# Nanobody replacements against an Evansella transcriptional regulator

Target sequence: MEKFFQKAQFSGQPIMIMYLSQKGMVTKRLVSVEHINGDSILGFCHLRKAKRRFLLDNILAALPPTSIEIKEYMNVVTKSI

Starting nanobody (VHH): QVQLQESGGGLVQPGGSLRLSCAASGSIVSTNVVGWYRQAPGKQREPVAISLRSGGLQYAEPVKGRFTISRDNAQNKVYLQMNSLKPEDTAVYYCWLFDRAYALESWGQGTQVTVSS

Predicted structure:
Amino acid sequence: MEKFFQKAQFSGQPIMIMYLSQKGMVTKRLVSVEHINGDSILGFCHLRKAKRRFLLDNILAALPPTSIEIKEYMNVVTKSI
Amino acid sequence: QVQLQESGGGLVQPGGSLRLSCAASGSIVSTNVVGWYRQAPGKQREPVAISLRSGGLQYAEPVKGRFTISRDNAQNKVYLQMNSLKPEDTAVYYCWLFDRAYALESWGQGTQVTVSS
């Protein structure tokens, strides 16, 4: 998993993570990785349109996004939050 | 896909204890995330206790100090020790696992816990 994040950071390609929220919900998030620490990553969350820290313990899976997912998450400019 | 089966539920008086068990059909090695959720009638299912990949433990605030999650990776079992039970703990309790091999959640069918005098 850490090598996958390092490749994503280097390439600038976003990744799809399945993340366990503090409320215990499994969520999918499209993330552009900016920094990798020993226990977390700092990345831009395309769903929230904000930088977020993701604890490595809470990252359940990390996958390459599909082209459909990239379009869906990165083109969600008109949705109100 | 890992299948999960809970046992150990029942009727208990307030202040009592129960130990729930969850048998998994596949490996629950330390890299898998396992936990217990509960659902009271008319409410959404909520997390109770989660054992993270690193061995870190997360508990819902209402159960901290009363409930303890543990696992036996050699026997593919997950446990929830429930002490000082309250009527508010009445719910169906579900075993949960995130299966890293399939990138999927697995849920048990649930076991009823009823705390009533």

The target is a transcriptional regulator from Evansella, or possibly one domain of it. The site centres on hydrophobic strand residues of the target: M18, L20, V26, L60, A61 and L63. Target K23 and G24, and the helical D57 and N58, add polar side chains and backbone groups. Both chains are numbered sequentially, without an antibody numbering scheme.

In the starting binder, V33 of CDR1 rests against target L60. In CDR2, I50 meets target L20, while L52 touches target D57 and S54 hydrogen-bonds to it. In CDR3, F98 covers target M18, L60 and A61, and E105 lies against target V26. From the framework, Y37 hydrogen-bonds to the backbone of target G24, and P47 sits against target K23 and G24.

All structures and binding outcomes here come from computational prediction, not measurement. Each round modifies the reference, meaning the best design so far, and is compared with it.

## Round 1: F98L

F98L is predicted to bind far worse than the starting design. With leucine in place of the CDR3 ring that covers target M18, L60 and A61, the nanobody has no reliable placement. Leucine is hydrophobic too, so the ring's size or flatness may be what is missing.

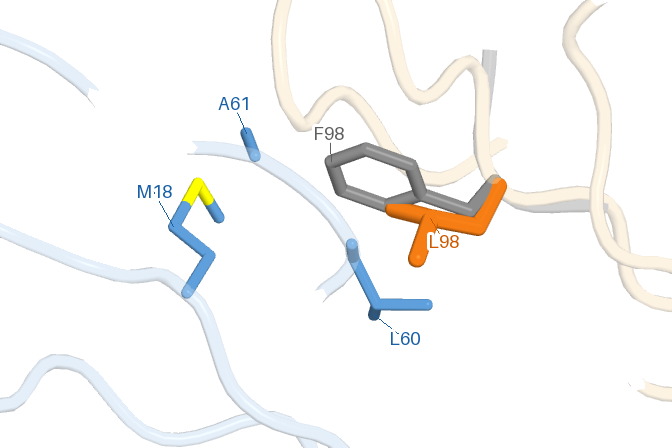
F98L laid onto the earlier pose, with the old side chain gray, the new one orange and target M18, L60 and A61 blue. In every panel, a dashed line is a polar contact in that particular model; the description keeps to bonds found in a majority of the models.

## Round 2: L52Y/F98M

L52Y/F98M ranks far worse and is dropped. Tyrosine replaces the CDR2 leucine beside target D57, and flexible methionine replaces the rigid CDR3 ring. The modelled complex is too uncertain to show new contacts, and neither replacement can be singled out.

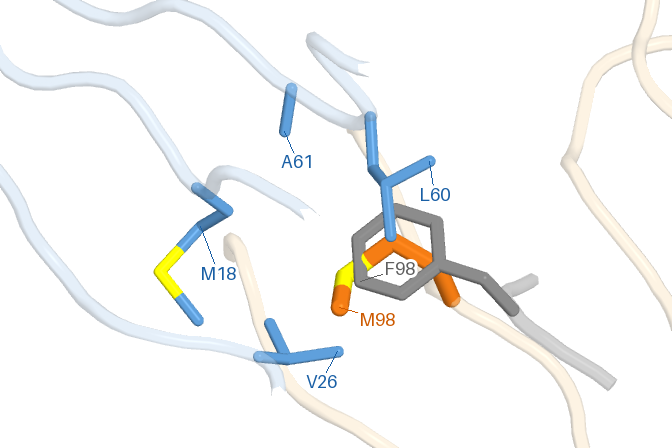
F98M with target M18, V26, L60 and A61.

## Round 3: F98N

F98N is expected to hurt greatly, so the starting design remains the reference. No dependable binding mode emerges. A small polar amide is probably a poor match for target M18, L60 and A61, whose side chains offer little to replace the water it would shed.

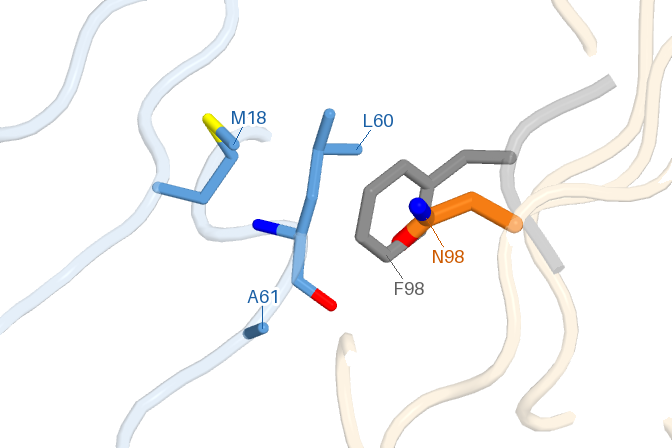
F98N beside target M18, L60 and A61.

## Round 4: A103L

A103L comes out ahead in the prediction and becomes the reference. The CDR3 alanine only grazes target M18 and A61, whereas leucine reaches target L63. Binder W96 also gains contact with target L20. The benefit plausibly comes from covering more of the hydrophobic strand surface.

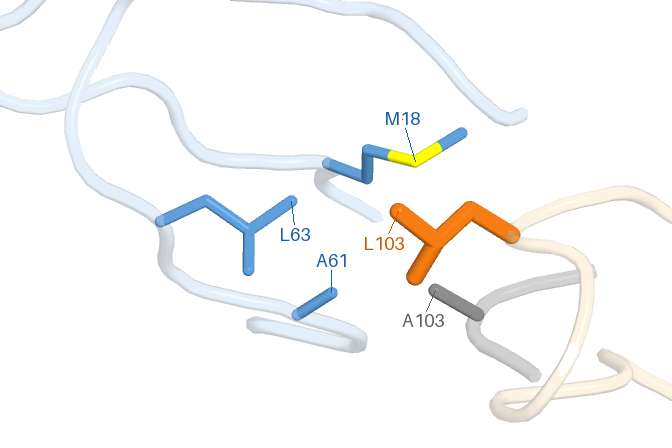
A103L with target M18, A61 and L63.

## Round 5: R53Q/F98E

R53Q/F98E falls far behind in the prediction. In the reference, R53 of CDR2 touches target M1 and hydrogen-bonds to the backbone of target L56 and I59. The variant cannot be placed with confidence. Glutamine shortens that reach and glutamate brings a charge to a nonpolar patch, so either could be costly.

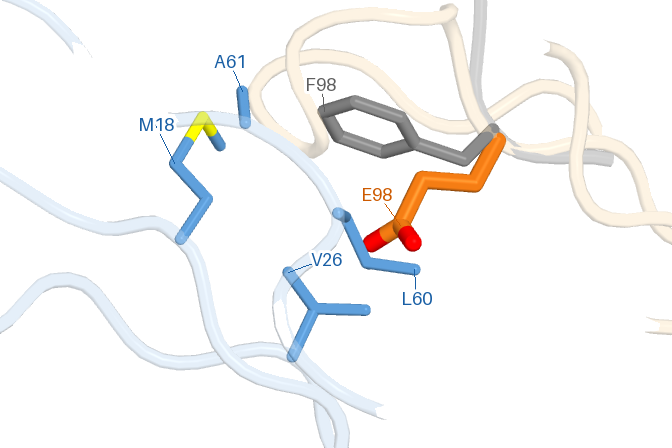
F98E laid onto the earlier pose, near target M18, V26, L60 and A61.

## Round 6: F98Y

F98Y ranks about level with the reference, which keeps its phenylalanine. Tyrosine still contacts target M18 and L60, and trades target A61 for V26. Set against leucine and asparagine, this suggests that the aromatic ring is the useful feature and that a hydroxyl adds no net benefit.

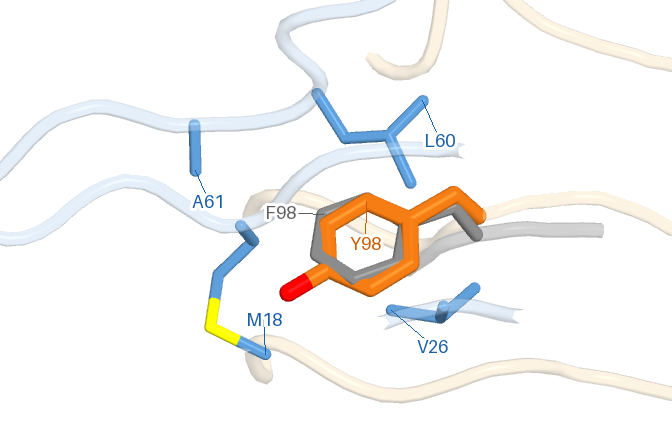
F98Y among target M18, V26, L60 and A61.

## Round 7: V33L/F98M

Predicted binding is far worse with V33L/F98M, and neither replacement is kept. Both original residues touch target L60, one from CDR1 and one from CDR3. A larger aliphatic residue at 33 evidently does not rescue a design lacking the ring, though the pose is too uncertain to say why.

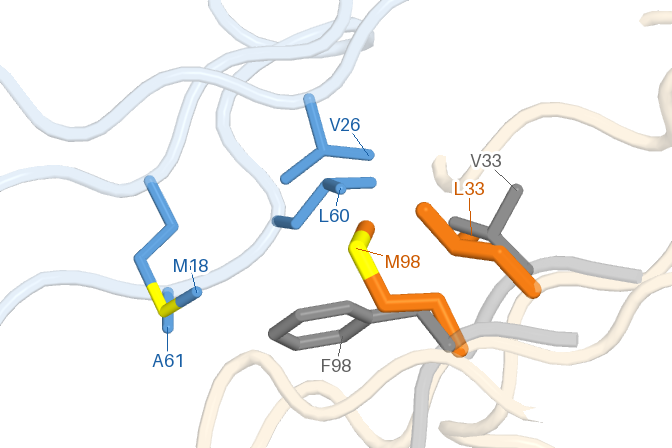
V33L/F98M laid onto the earlier pose, with target M18, V26, L60 and A61.

## Round 8: R53Y/R100M

R53Y/R100M ranks far worse. Binder Y53 makes no lasting contact, giving up target M1 and the hydrogen bonds to the backbone of target L56 and I59. In CDR3, M100 settles against target L60, which arginine only brushes, while F98 loses target A61. The new hydrophobic contact seems too little to offset these losses.

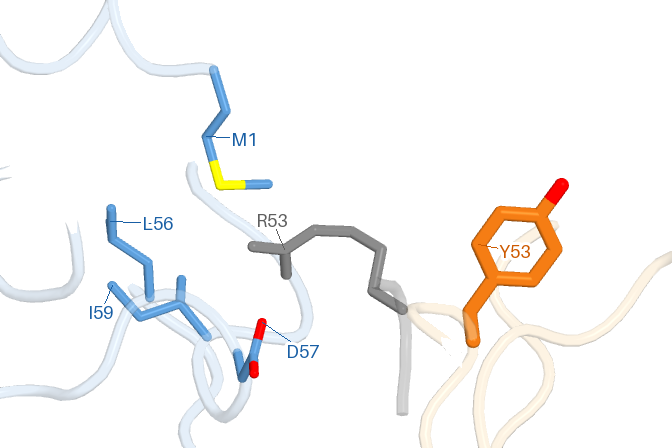
R53Y with target M1, L56, D57 and I59.

## Round 9: F98L/L103K

F98L/L103K is expected to hurt badly. Lysine replaces the leucine that meets target L63, and the complex has no trustworthy arrangement. Since F98L alone causes a large drop in round 1, this says little about lysine at binder position 103.

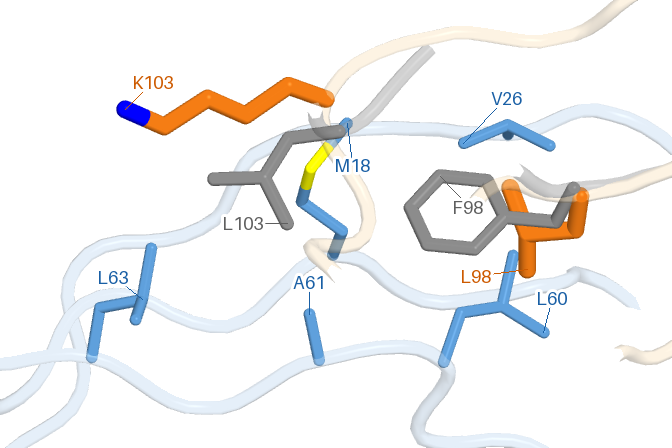
F98L/L103K laid onto the earlier pose, with target M18, V26, L60, A61 and L63.

## Round 10: I50F/E105Q

I50F/E105Q is predicted to bind better, and both replacements join A103L in the reference. The partners stay the same: F50 in CDR2 meets target L20, and Q105 in CDR3 meets target V26. Binder S54 gains a backbone hydrogen bond to target D57. A broad ring may cover leucine better, and a neutral amide may suit valine better than a charge does, but this round cannot separate the two.

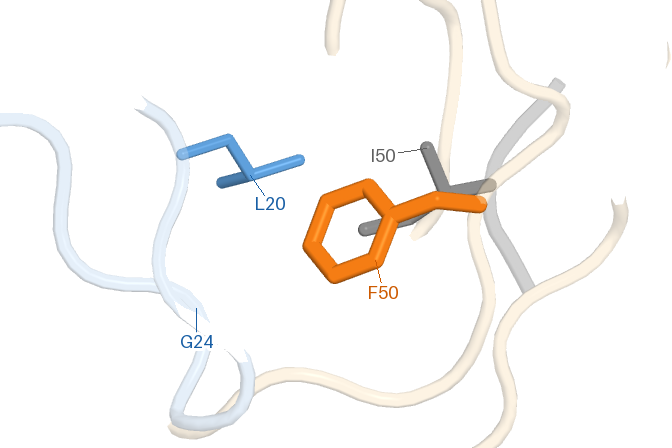
I50F beside target L20 and G24.

## Round 11: F98I

F98I ranks far below the new reference. The prediction no longer settles on a binding mode. Like leucine, branched isoleucine appears unable to stand in for a flat ring across target M18, L60 and A61.

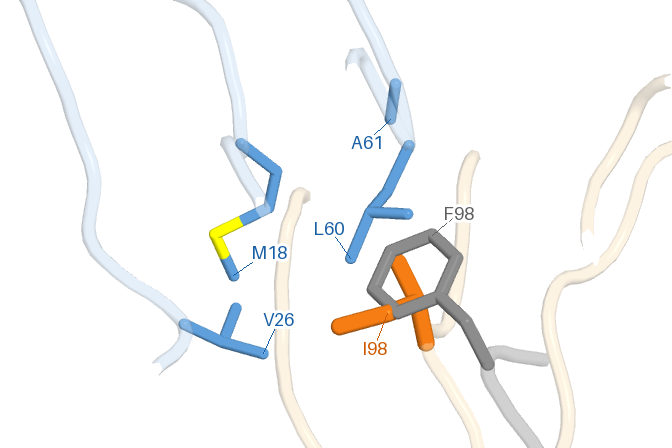
F98I with target M18, V26, L60 and A61.

## Round 12: F50L/F98Y

F50L/F98Y comes out behind in the prediction. Binder L50 only skims target L20, and Y98 again exchanges target A61 for V26. Because F98Y alone is roughly neutral in an earlier background, the thinner contact at position 50 is the likelier cause.

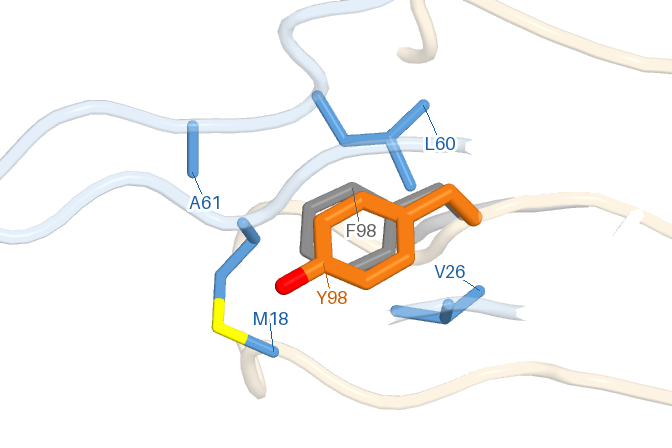
F98Y near target M18, V26, L60 and A61.

## Round 13: I28T/L52F

I28T/L52F ranks better and is carried forward. Where binder L52 touches only target D57, phenylalanine spans target L20, D57 and N58. Binder R53 loses target M1, and S54 loses its backbone hydrogen bond to target D57. Position 28 in CDR1 has no steady contact before or after, so the wider reach of F52 is the more plausible source of the gain, though it is not tested alone.

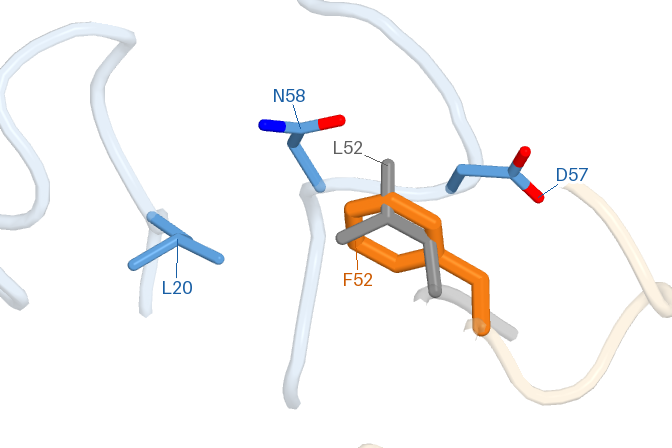
L52F with target L20, D57 and N58.

## Round 14: F52W/R53D

F52W/R53D is predicted to bind far worse. Tryptophan keeps target D57 and N58 and adds I59 and L60, but leaves L20. Binder R100 gains a hydrogen bond to the backbone of target L60, and binder L103 gains target M18. Against that, binder S54 loses its hydrogen bond to target D57, and binder W96 loses target L60.

Position 53 now has no stable contact as either residue. The bulkier ring may displace its neighbours, or the aspartate may be repelled by target D57. New contacts alone do not ensure a better design.

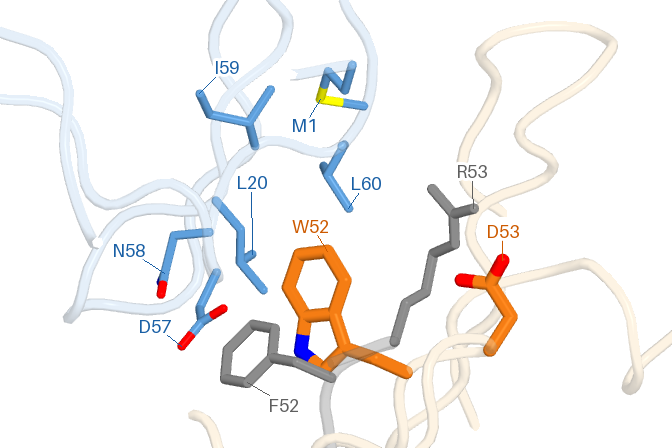
F52W/R53D with target M1, L20, D57, N58, I59 and L60.

## Round 15: F98S/L103Y

The prediction puts F98S/L103Y far behind. Serine retains target L60 but not M18 or A61. Binder L103, by now only lightly touching target M18, A61 and L63, becomes a tyrosine that grazes M18 alone, and binder W96 loses target L20. A ring at 103 apparently cannot substitute for one at 98.

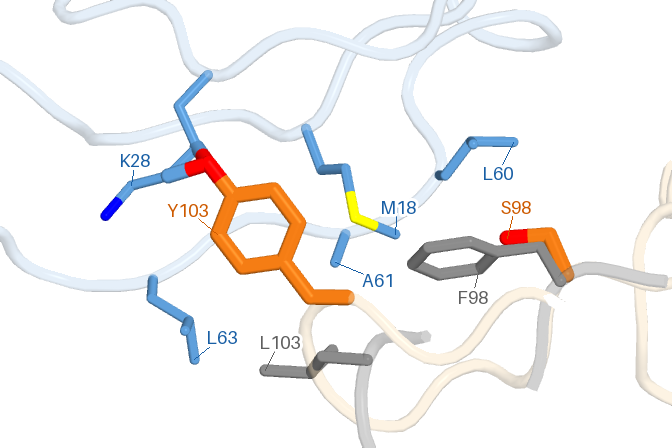
F98S/L103Y with target M18, K28, L60, A61 and L63.

## Round 16: F50D

F50D is expected to hurt severely. Aspartate hardly reaches target L20, and the hydrogen bond from binder Q58 to target N58 disappears. A short, charged side chain probably leaves the leucine poorly covered and unsettles the neighbouring part of CDR2.

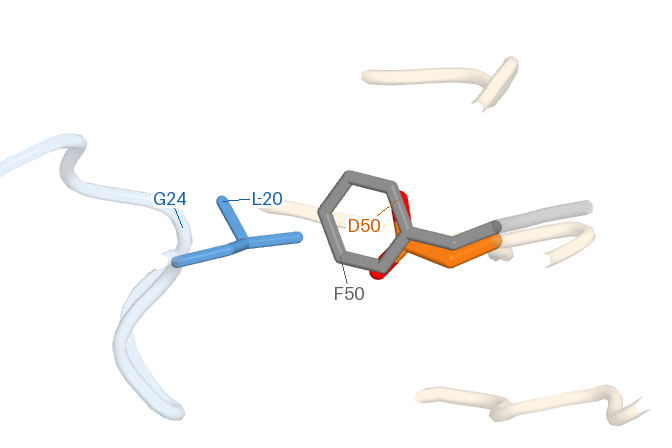
F50D beside target L20 and G24.

## Round 17: T31N/F52L

T31N/F52L ranks worse. Position 31 in CDR1 makes no persistent contact in either form. Leucine at 52 keeps target D57 but lets go of L20 and N58, and binder W96 loses target L60. This mirrors round 13 and supports a role for the phenyl ring.

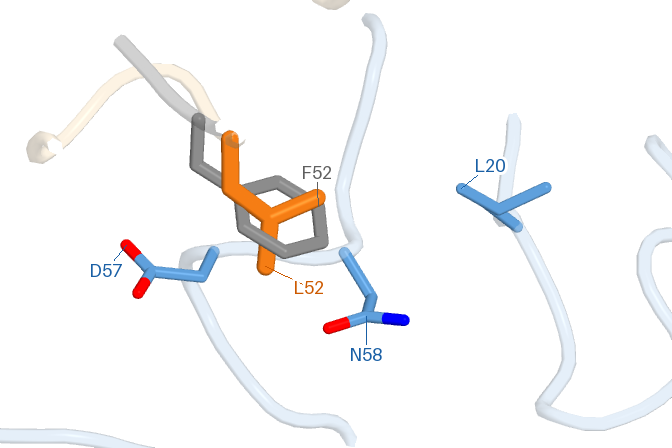
F52L with target L20, D57 and N58.

## Round 18: F50I/F52L

F50I/F52L, which restores two starting residues, is predicted to bind far worse. Binder I50 still meets target L20, but L52 touches only target D57, and binder W96 again loses target L60. The drop exceeds that of round 17, suggesting that F50 contributes even though isoleucine has the same partner.

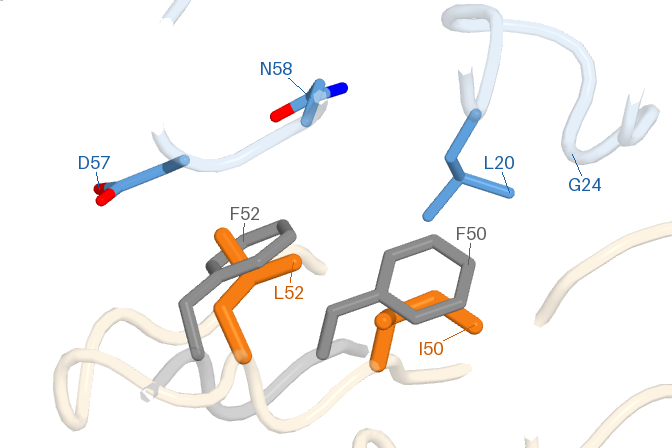
F50I/F52L with target L20, G24, D57 and N58.

## Round 19: S54A/W96R

S54A/W96R ranks far worse, leaving the reference unchanged. Alanine lacks the hydroxyl available for bonding to target D57, and arginine puts a charge where the CDR3 tryptophan lies across target L20 and L60. Either could matter, and the variant's placement is too doubtful to tell.

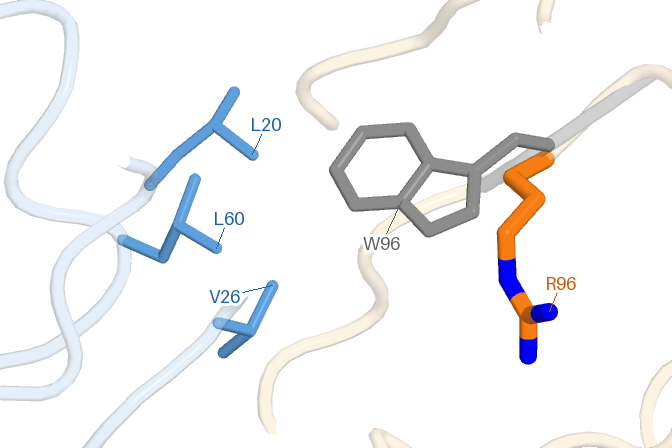
W96R laid onto the earlier pose, with target L20, V26 and L60.

## Final design: I28T/I50F/L52F/A103L/E105Q

The best design is the reference from round 13, which is predicted to bind far better than the start and has a confidently modelled interface.

Final sequence: QVQLQESGGGLVQPGGSLRLSCAASGSTVSTNVVGWYRQAPGKQREPVAFSFRSGGLQYAEPVKGRFTISRDNAQNKVYLQMNSLKPEDTAVYYCWLFDRAYLLQSWGQGTQVTVSS

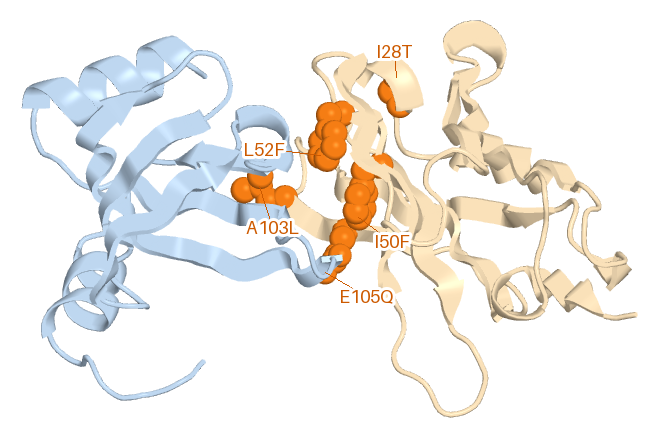
The final complex, with the target pale blue, the binder pale orange and side chains that differ from the start as orange spheres.

## What this target wants from a binder

The predictions favor aromatic cover for the target's hydrophobic strands. Binder position 98 needs a ring over target M18 and L60, with phenylalanine and tyrosine about equal. Phenylalanine is preferred at 50 and 52, around target L20, and binder W96 bridges target L20 and L60. Leucine improves on alanine at 103, although its final contacts are light. T28 and Q105 arrive with other replacements, so their own value is unknown.

Modelled hydrogen bonds complete the interface: binder Y37 to the backbone of target G24, binder S54 to target D57, and binder Q58 to target N58. Binder V33, P47 and Q105 supply further packing.

The predictions argue against aliphatic or small polar residues at 98, aspartate at 50, and shrinking the rings at 50 and 52. Designs with tryptophan at 52, a charge at 96 or 98, or a replacement of R53 also rank far worse, but each carries a second replacement, so those warnings are less certain.